Antibody recognition of the helical face and tail of AriR

The binder covers a helical surface of AriR, a regulatory protein from Escherichia coli, where leucines and isoleucines lie among charged side chains, along with an acidic tail ending in methionine. All structures and binding effects described here are computed predictions, not measurements.

Target sequence: MLEDTTIHNAITDKALSSYFRSSGNLLEEESAVLGQAVTNLMLSGDNVNNKNIILSLIHSLETTNDILKADVIRKTLEIVLRYTADDM

Starting antibody Fv: VH: EVQLVQSGAEVKKPGESLKISCKGSGYNFTNYFMGWVRQMPGKGLEWMGYIFTLVDYIRYSEKFKVQVTISADKSISTAYLQWSSLKASDTAMYYCARSEMRGGFIRPFDVWGQGTLVTVSS VL: DIVMTQTPLSLSVTPGQPASISCRSSQSLVSISGGAFLHWYLQKPGQSPQLLIYEGSNRDSGVPDRFSGSGSGTDFTLKISRVEAEDVGVYYCMQTFQFPLTFGQGTKVEIK

Modelled complex:
Amino acid sequence: MLEDTTIHNAITDKALSSYFRSSGNLLEEESAVLGQAVTNLMLSGDNVNNKNIILSLIHSLETTNDILKADVIRKTLEIVLRYTADDM
Amino acid sequence: EVQLVQSGAEVKKPGESLKISCKGSGYNFTNYFMGWVRQMPGKGLEWMGYIFTLVDYIRYSEKFKVQVTISADKSISTAYLQWSSLKASDTAMYYCARSEMRGGFIRPFDVWGQGTLVTVSS
Amino acid sequence: DIVMTQTPLSLSVTPGQPASISCRSSQSLVSISGGAFLHWYLQKPGQSPQLLIYEGSNRDSGVPDRFSGSGSGTDFTLKISRVEAEDVGVYYCMQTFQFPLTFGQGTKVEIK
Repeated sequence: MLEDTTIHNAITDKALSSYFRSSGNLLEEESAVLGQAVTNLMLSGDNVNNKNIILSLIHSLETTNDILKADVIRKTLEIVLRYTADDM
Repeated sequence: EVQLVQSGAEVKKPGESLKISCKGSGYNFTNYFMGWVRQMPGKGLEWMGYIFTLVDYIRYSEKFKVQVTISADKSISTAYLQWSSLKASDTAMYYCARSEMRGGFIRPFDVWGQGTLVTVSS
Repeated sequence: DIVMTQTPLSLSVTPGQPASISCRSSQSLVSISGGAFLHWYLQKPGQSPQLLIYEGSNRDSGVPDRFSGSGSGTDFTLKISRVEAEDVGVYYCMQTFQFPLTFGQGTKVEIK
């Protein structure tokens, strides 16, 4: 079981981590989805960067049949993409 | 201005290999999915798959996953669709089209290439 | 796979008259937050497809306001309030709710 502090410290993009922390209950489900992705990356020994988080979320979205979970994954993915995308 | 420019029409024989290209310009290539869509003569549109170069992720439609290879070279903003051994049934128009993943959703294909006609005949 | 069924498959319209195209999906395309994952394209003769309507009802930039999309759940409609000669082509609905991405069969719109 991973603590919120452990998950937060593992995320290399500190702006992304801060956004989720500062959102409180507004992003509760999205934070849980993010936390699971981070946990999976840590357990596999992969770098916990935004690109690996995005890939993990895409795989989760493609494998779920749960419409509720899929919607949360999409919202989480949007946030991570916003912190990763280049506007050029 | 956002553009997708595809390689020119191809006339091939069965058994030959082929690699067609789609070059994106006017946007950040890695932030968008690049999809491939087949249109057989006189028929509708079929999604073949896409590539998301931000994370080097490729998804194929089950129908096409053993028939083609999708790839990209992000250093030149170019996606590719490739056959190792063409069949007459591969005769079709092939479009590339980009899709943005913003707003929490996979968005529709908003910009399309001009198409590459591939003709495979004996 | 989500099956997208368009009706009619062909439509012949007198210029200036309205047209309506239906798209039915084999399962709901609406997320819990209310977003619709249904889009409409027009392919004019000899051209690439172009986006008309995204997410059920939003017109893409530069699309005339005579085009409107409506519907929810499994039933979606594209309406053209006054068909013009430039509107000729094949109209496709497409869903992005789940993989594989799927298109309707197309509706060919012609001028009488």

The prefixes H: and L: mark the binder's heavy and light chains, and target residues have no prefix. Numbering runs sequentially along each chain. Initially, H:F52, H:V55 and H:M101 share the hydrophobic patch of I54, L55, I58, L77 and L81, while H:Y50, H:Y57 and H:R59 engage E62. Each design builds on the best design so far and is compared with it.

The first design, H:F105Y with L:I32L, is likely neutral for binding and is not retained. Tyrosine rests against R74 as phenylalanine does, and leucine keeps isoleucine's contacts with I67 and L68, although other light-chain contacts lapse.

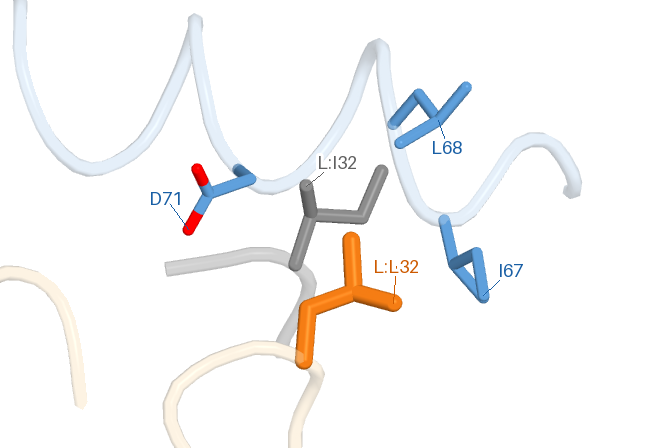
L:I32L, with the old side chain gray, the new one orange, and target residues I67, L68 and D71 blue. Here and below, any dashes link polar atoms that lie close in one sampled model; the text counts only contacts that most of the models share.

Carrying H:N28T, H:S99A and H:F105Y, the binder is predicted to be impaired in binding. Beforehand, H:N28 grazes D86, H:S99 has no lasting target contact, and H:F105 lies against R74. The mutant cannot be placed reliably, so contacts offer no explanation.

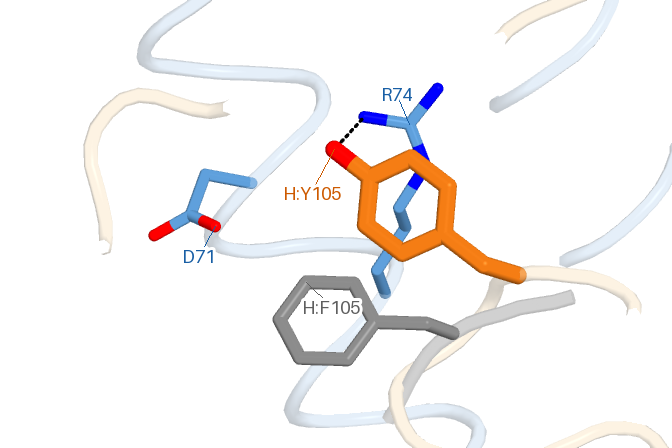
H:F105Y beside target residues D71 and R74.

With H:F52W, H:E100I and H:G103L, predicted affinity rises sharply, and all three mutations are carried forward. The larger tryptophan ring keeps I58 and L81 and also reaches I54. Isoleucine meets M88, whereas glutamate has no steady partner. Leucine lies against E78, which glycine only brushes, and its backbone forms a hydrogen bond there. Burying more nonpolar surface plausibly explains the joint gain.

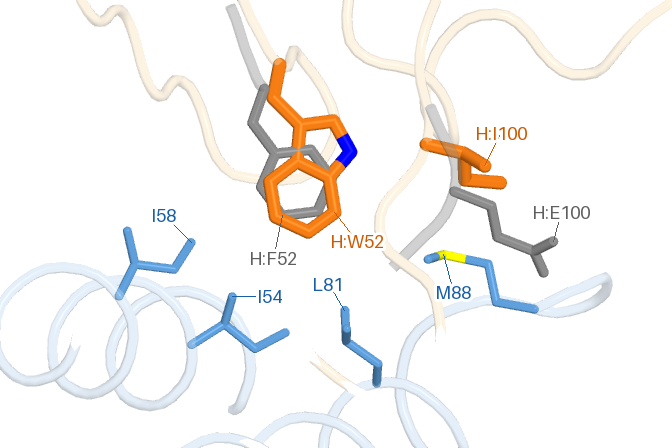
H:F52W and H:E100I with target residues I54, I58, L81 and M88.

The H:I100V, L:I32K variant is expected to bind worse and is dropped. The shorter valine scarcely reaches M88. Lysine touches I67 as well as L68, but brings a charge to these nonpolar residues. Either change could be responsible.

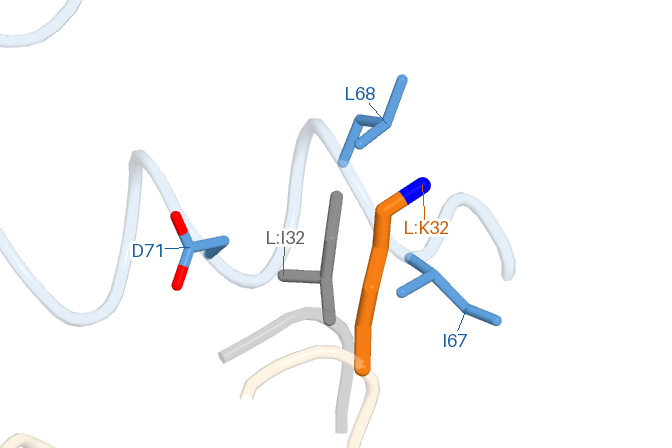
L:I32K near target residues I67, L68 and D71.

With H:N28T, H:R102K and H:F105Y, modelled binding holds steady, and nothing is adopted. Threonine loses a faint contact with D87. Lysine hydrogen-bonds to the M88 backbone where arginine only skims the tail, and tyrosine adds a hydrogen bond to R74. Tolerance of H:N28T and H:F105Y here casts suspicion on H:S99A in the earlier loss, though the backgrounds differ.

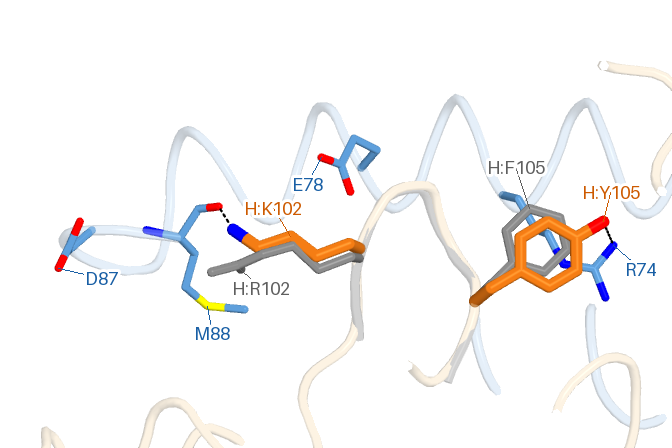
H:R102K and H:F105Y with target residues R74, E78, D87 and M88.

The double reversion H:W52F and H:L103G is computed to reduce affinity. Phenylalanine no longer reaches I54, and glycine keeps the backbone hydrogen bond to E78 but loses the packing. Since H:I100 remains, that isoleucine alone apparently cannot supply the whole earlier gain.

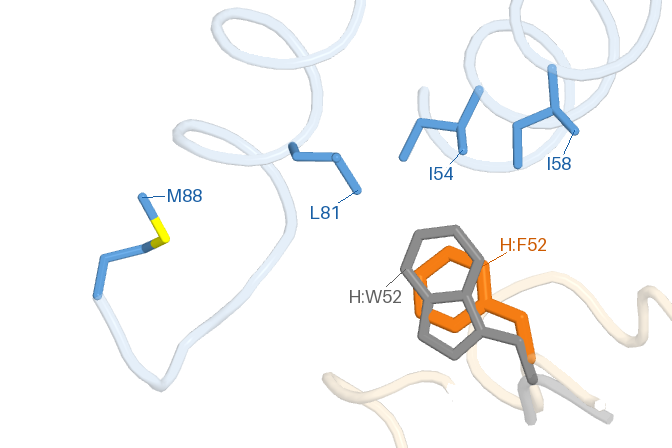
H:W52F among target residues I54, I58, L81 and M88.

Together, H:W52L, H:L54Y and H:G104D are likely very detrimental to binding. No dependable complex emerges, so only the former contacts offer clues. Leucine may underfill the space between I54, I58 and L81, tyrosine may crowd T84 and A85, and aspartate may be repelled by E78.

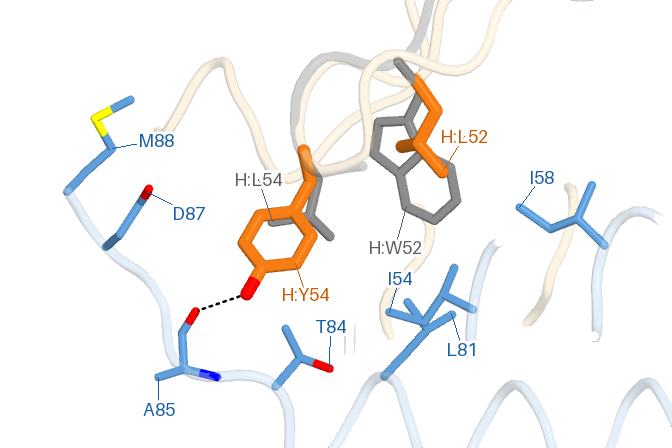
H:L54Y and H:W52L with target residues including I54, I58, L81, T84 and A85.

Carrying H:W52G, H:G104Y and H:F105Y, the binder is predicted to be severely impaired, and its placement is again uncertain. Glycine removes the ring that covers the hydrophobic patch, and a tyrosine at H:104 may not fit where glycine sits close to L61, R74 and E78.

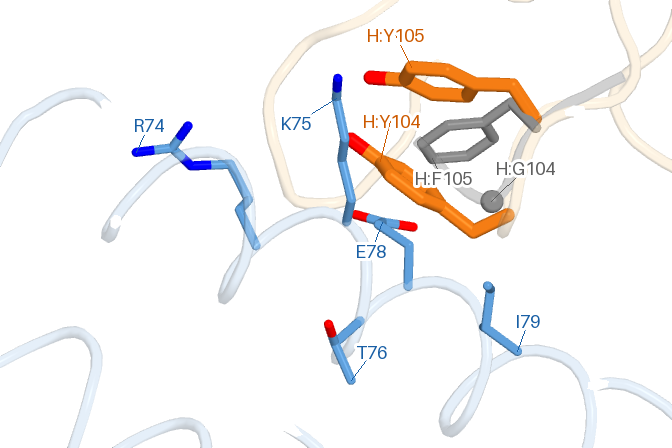
H:G104Y and H:F105Y, with the old binder laid onto the new pose, near target residues R74, K75, T76, E78 and I79.

For H:N28T, H:F105Y and L:S33D, predicted affinity is flat, and the best design so far stands. Threonine gains a hydrogen bond to D87 and tyrosine one to R74, while aspartate puts a negative charge beside D71, which serine only grazes. These effects may cancel, or each may be small.

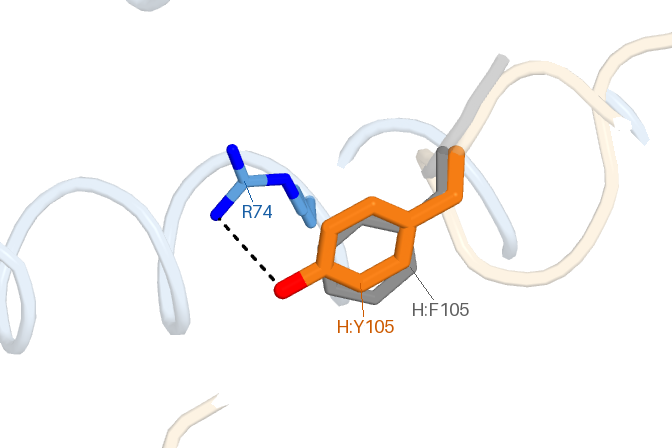
H:F105Y beside target residue R74.

The H:Y57H, H:L103E variant brings no expected gain or loss and is set aside. Histidine keeps L55 but gives up I58 and the hydrogen bond to E62. Glutamate loses leucine's packing against E78 yet retains the backbone hydrogen bond, which may explain why a like charge is tolerated.

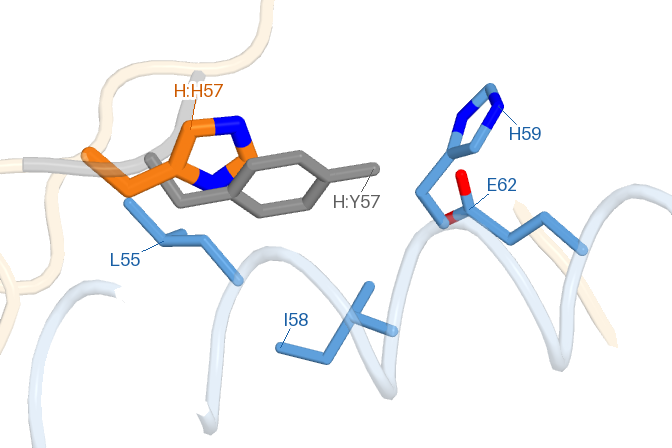
H:Y57H with target residues L55, I58, H59 and E62.

With H:Y57S and H:L103R, modelled binding improves, giving a new best design so far. The contacts do not readily explain this: serine merely brushes L55, forfeiting I58 and E62, and arginine keeps only the backbone hydrogen bond to E78. Elsewhere, H:N31 gains contact with A85. A positive charge may suit the acidic surroundings, although no salt bridge appears at H:103.

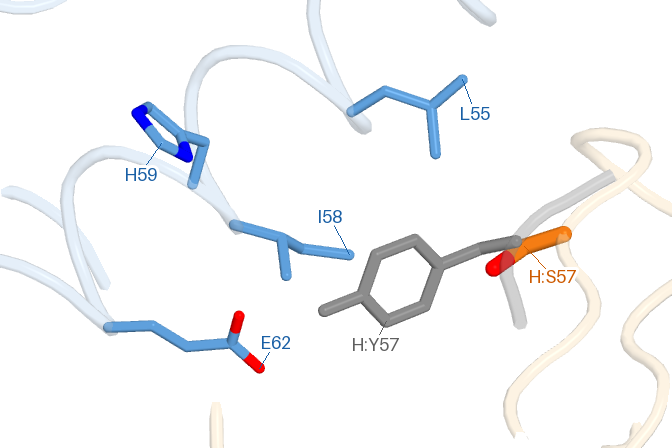
H:Y57S with target residues L55, I58, H59 and E62.

The combination H:S57Y, H:R103L and H:F105Y is computed to reduce affinity slightly. H:Y57 recovers L55, I58 and E62, leucine again rests against E78, and H:Y105 hydrogen-bonds to R74. Losses elsewhere, including H:W52 against I54, or removal of the positive charge may outweigh these additions.

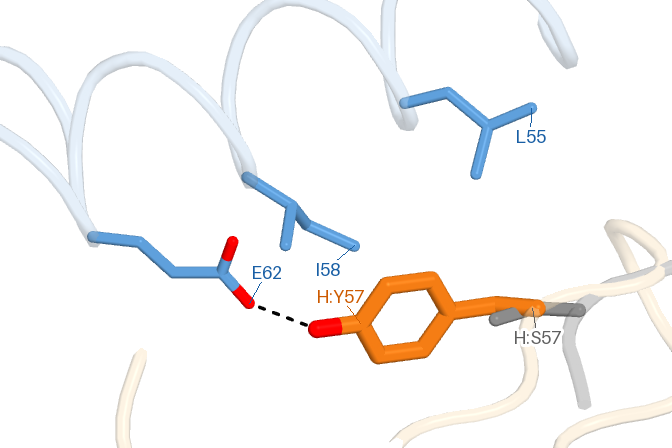
H:S57Y facing target residues L55, I58 and E62.

Together, H:N28T, H:I100E and H:R103L are likely detrimental to binding. Contact at H:28 shifts from D87 to D86, and leucine adds packing against E78 and a backbone hydrogen bond to R74. Glutamate, however, abandons M88. As with valine earlier, loss of this nonpolar contact is a plausible cause.

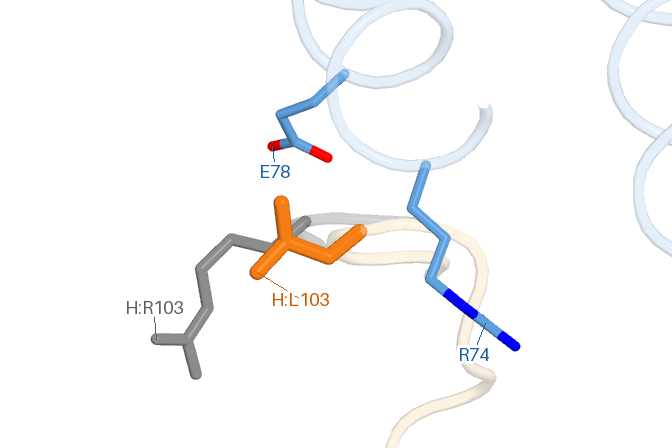
H:R103L near target residues R74 and E78.

Carrying H:N28T, H:M34I and H:S57Y, the binder is predicted to be slightly improved, and these mutations are kept. Tyrosine again covers L55 and I58 and hydrogen-bonds to E62, this time with H:R103 retained. Threonine leaves D87, whose backbone H:R102 now engages, and neither residue at H:34 steadily touches the target. No single mutation can take the credit.

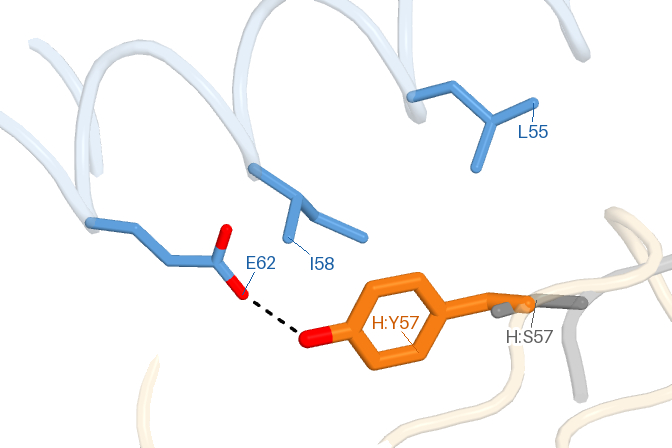
H:S57Y alongside target residues L55, I58 and E62.

With H:R103L, H:I106V and L:I32L, predicted affinity falls. H:L103 engages E78 more closely than arginine does, and H:106 has no steady target contact either way. L:L32 keeps I67 but loses L68, and H:W52 slips off I54, so poorer hydrophobic packing may contribute.

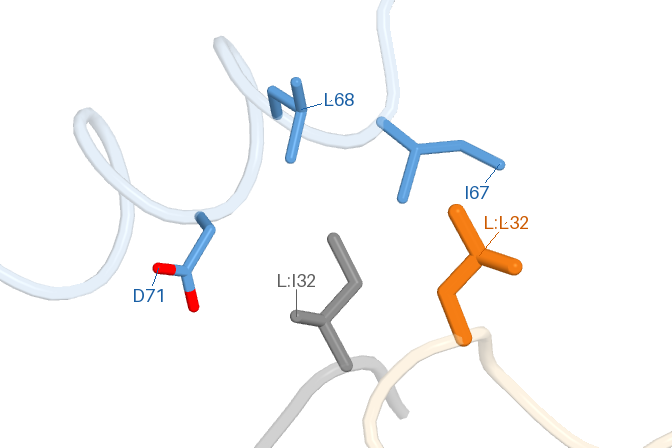
L:I32L beside target residues I67, L68 and D71.

The H:R103L, H:F105Y, L:F99A variant is expected to bind about as well and is not adopted. Leucine gains packing and a backbone hydrogen bond at E78, tyrosine stays against R74, and alanine replaces a ring with no steady target partner. Arginine at H:103 thus seems replaceable in this setting.

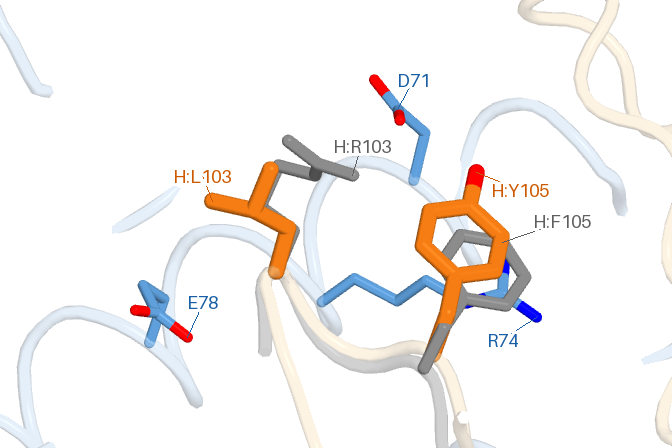
H:R103L and H:F105Y with target residues D71, R74 and E78.

With H:M101F, H:R103G and L:Q98S, modelled binding deteriorates greatly. Phenylalanine keeps methionine's contacts with L77 and L81 and adds R74 and E78, glycine hydrogen-bonds to E78 through its backbone, and L:98 remains without a steady partner. These contacts do not explain the loss. The rigid ring may fit poorly, or glycine may loosen the loop, where H:R102 releases D87.

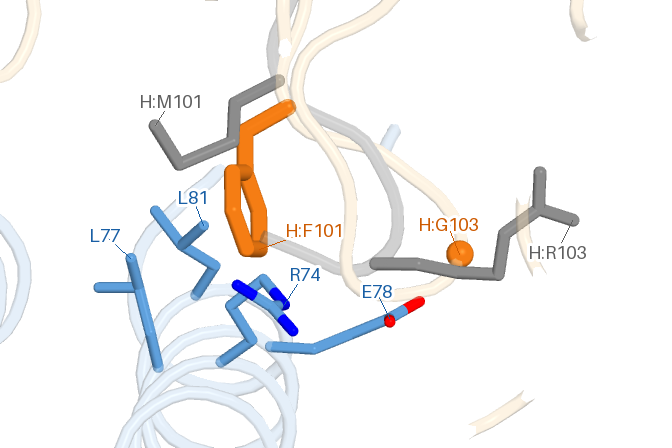
H:M101F and H:R103G with target residues R74, L77, E78 and L81.

The best design overall carries H:N28T, H:M34I, H:F52W, H:E100I and H:G103R. It is predicted to bind far better than the starting antibody, with moderate confidence in the modelled interface.

Final sequence: VH: EVQLVQSGAEVKKPGESLKISCKGSGYTFTNYFIGWVRQMPGKGLEWMGYIWTLVDYIRYSEKFKVQVTISADKSISTAYLQWSSLKASDTAMYYCARSIMRRGFIRPFDVWGQGTLVTVSS VL: DIVMTQTPLSLSVTPGQPASISCRSSQSLVSISGGAFLHWYLQKPGQSPQLLIYEGSNRDSGVPDRFSGSGSGTDFTLKISRVEAEDVGVYYCMQTFQFPLTFGQGTKVEIK

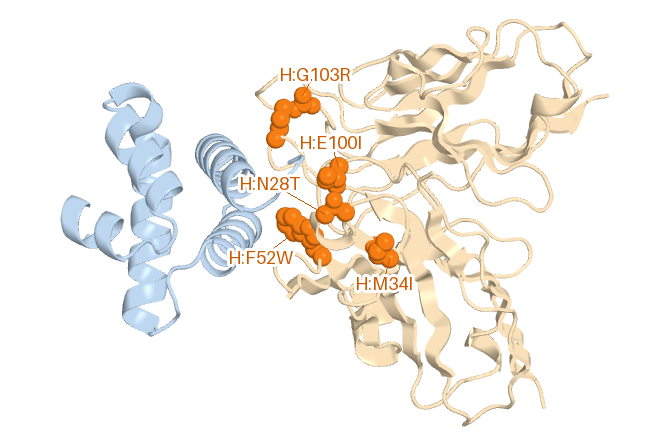
The whole final complex, with the target pale blue, the binder pale orange, and side chains that differ from the start as orange spheres.

The predictions favor broad hydrophobic coverage of AriR: tryptophan at H:52 across I54, I58 and L81, isoleucine at H:100 against M88, and flexible methionine at H:101 against L77 and L81. H:V55, L:I32 and either phenylalanine or tyrosine at H:105 extend this coverage, while H:R59 pairs with E62. Positions H:57 and H:103 accept varied side chains, with tyrosine and arginine in the best combination.

The predictions disfavor designs that shrink H:52, shorten or charge H:100, put a ring at H:101, replace the glycine at H:104, or charge L:32, though each of these comes bundled with other mutations. Extra hydrogen bonds at the rim bring no consistent predicted gain, so the hydrophobic fit deserves attention first.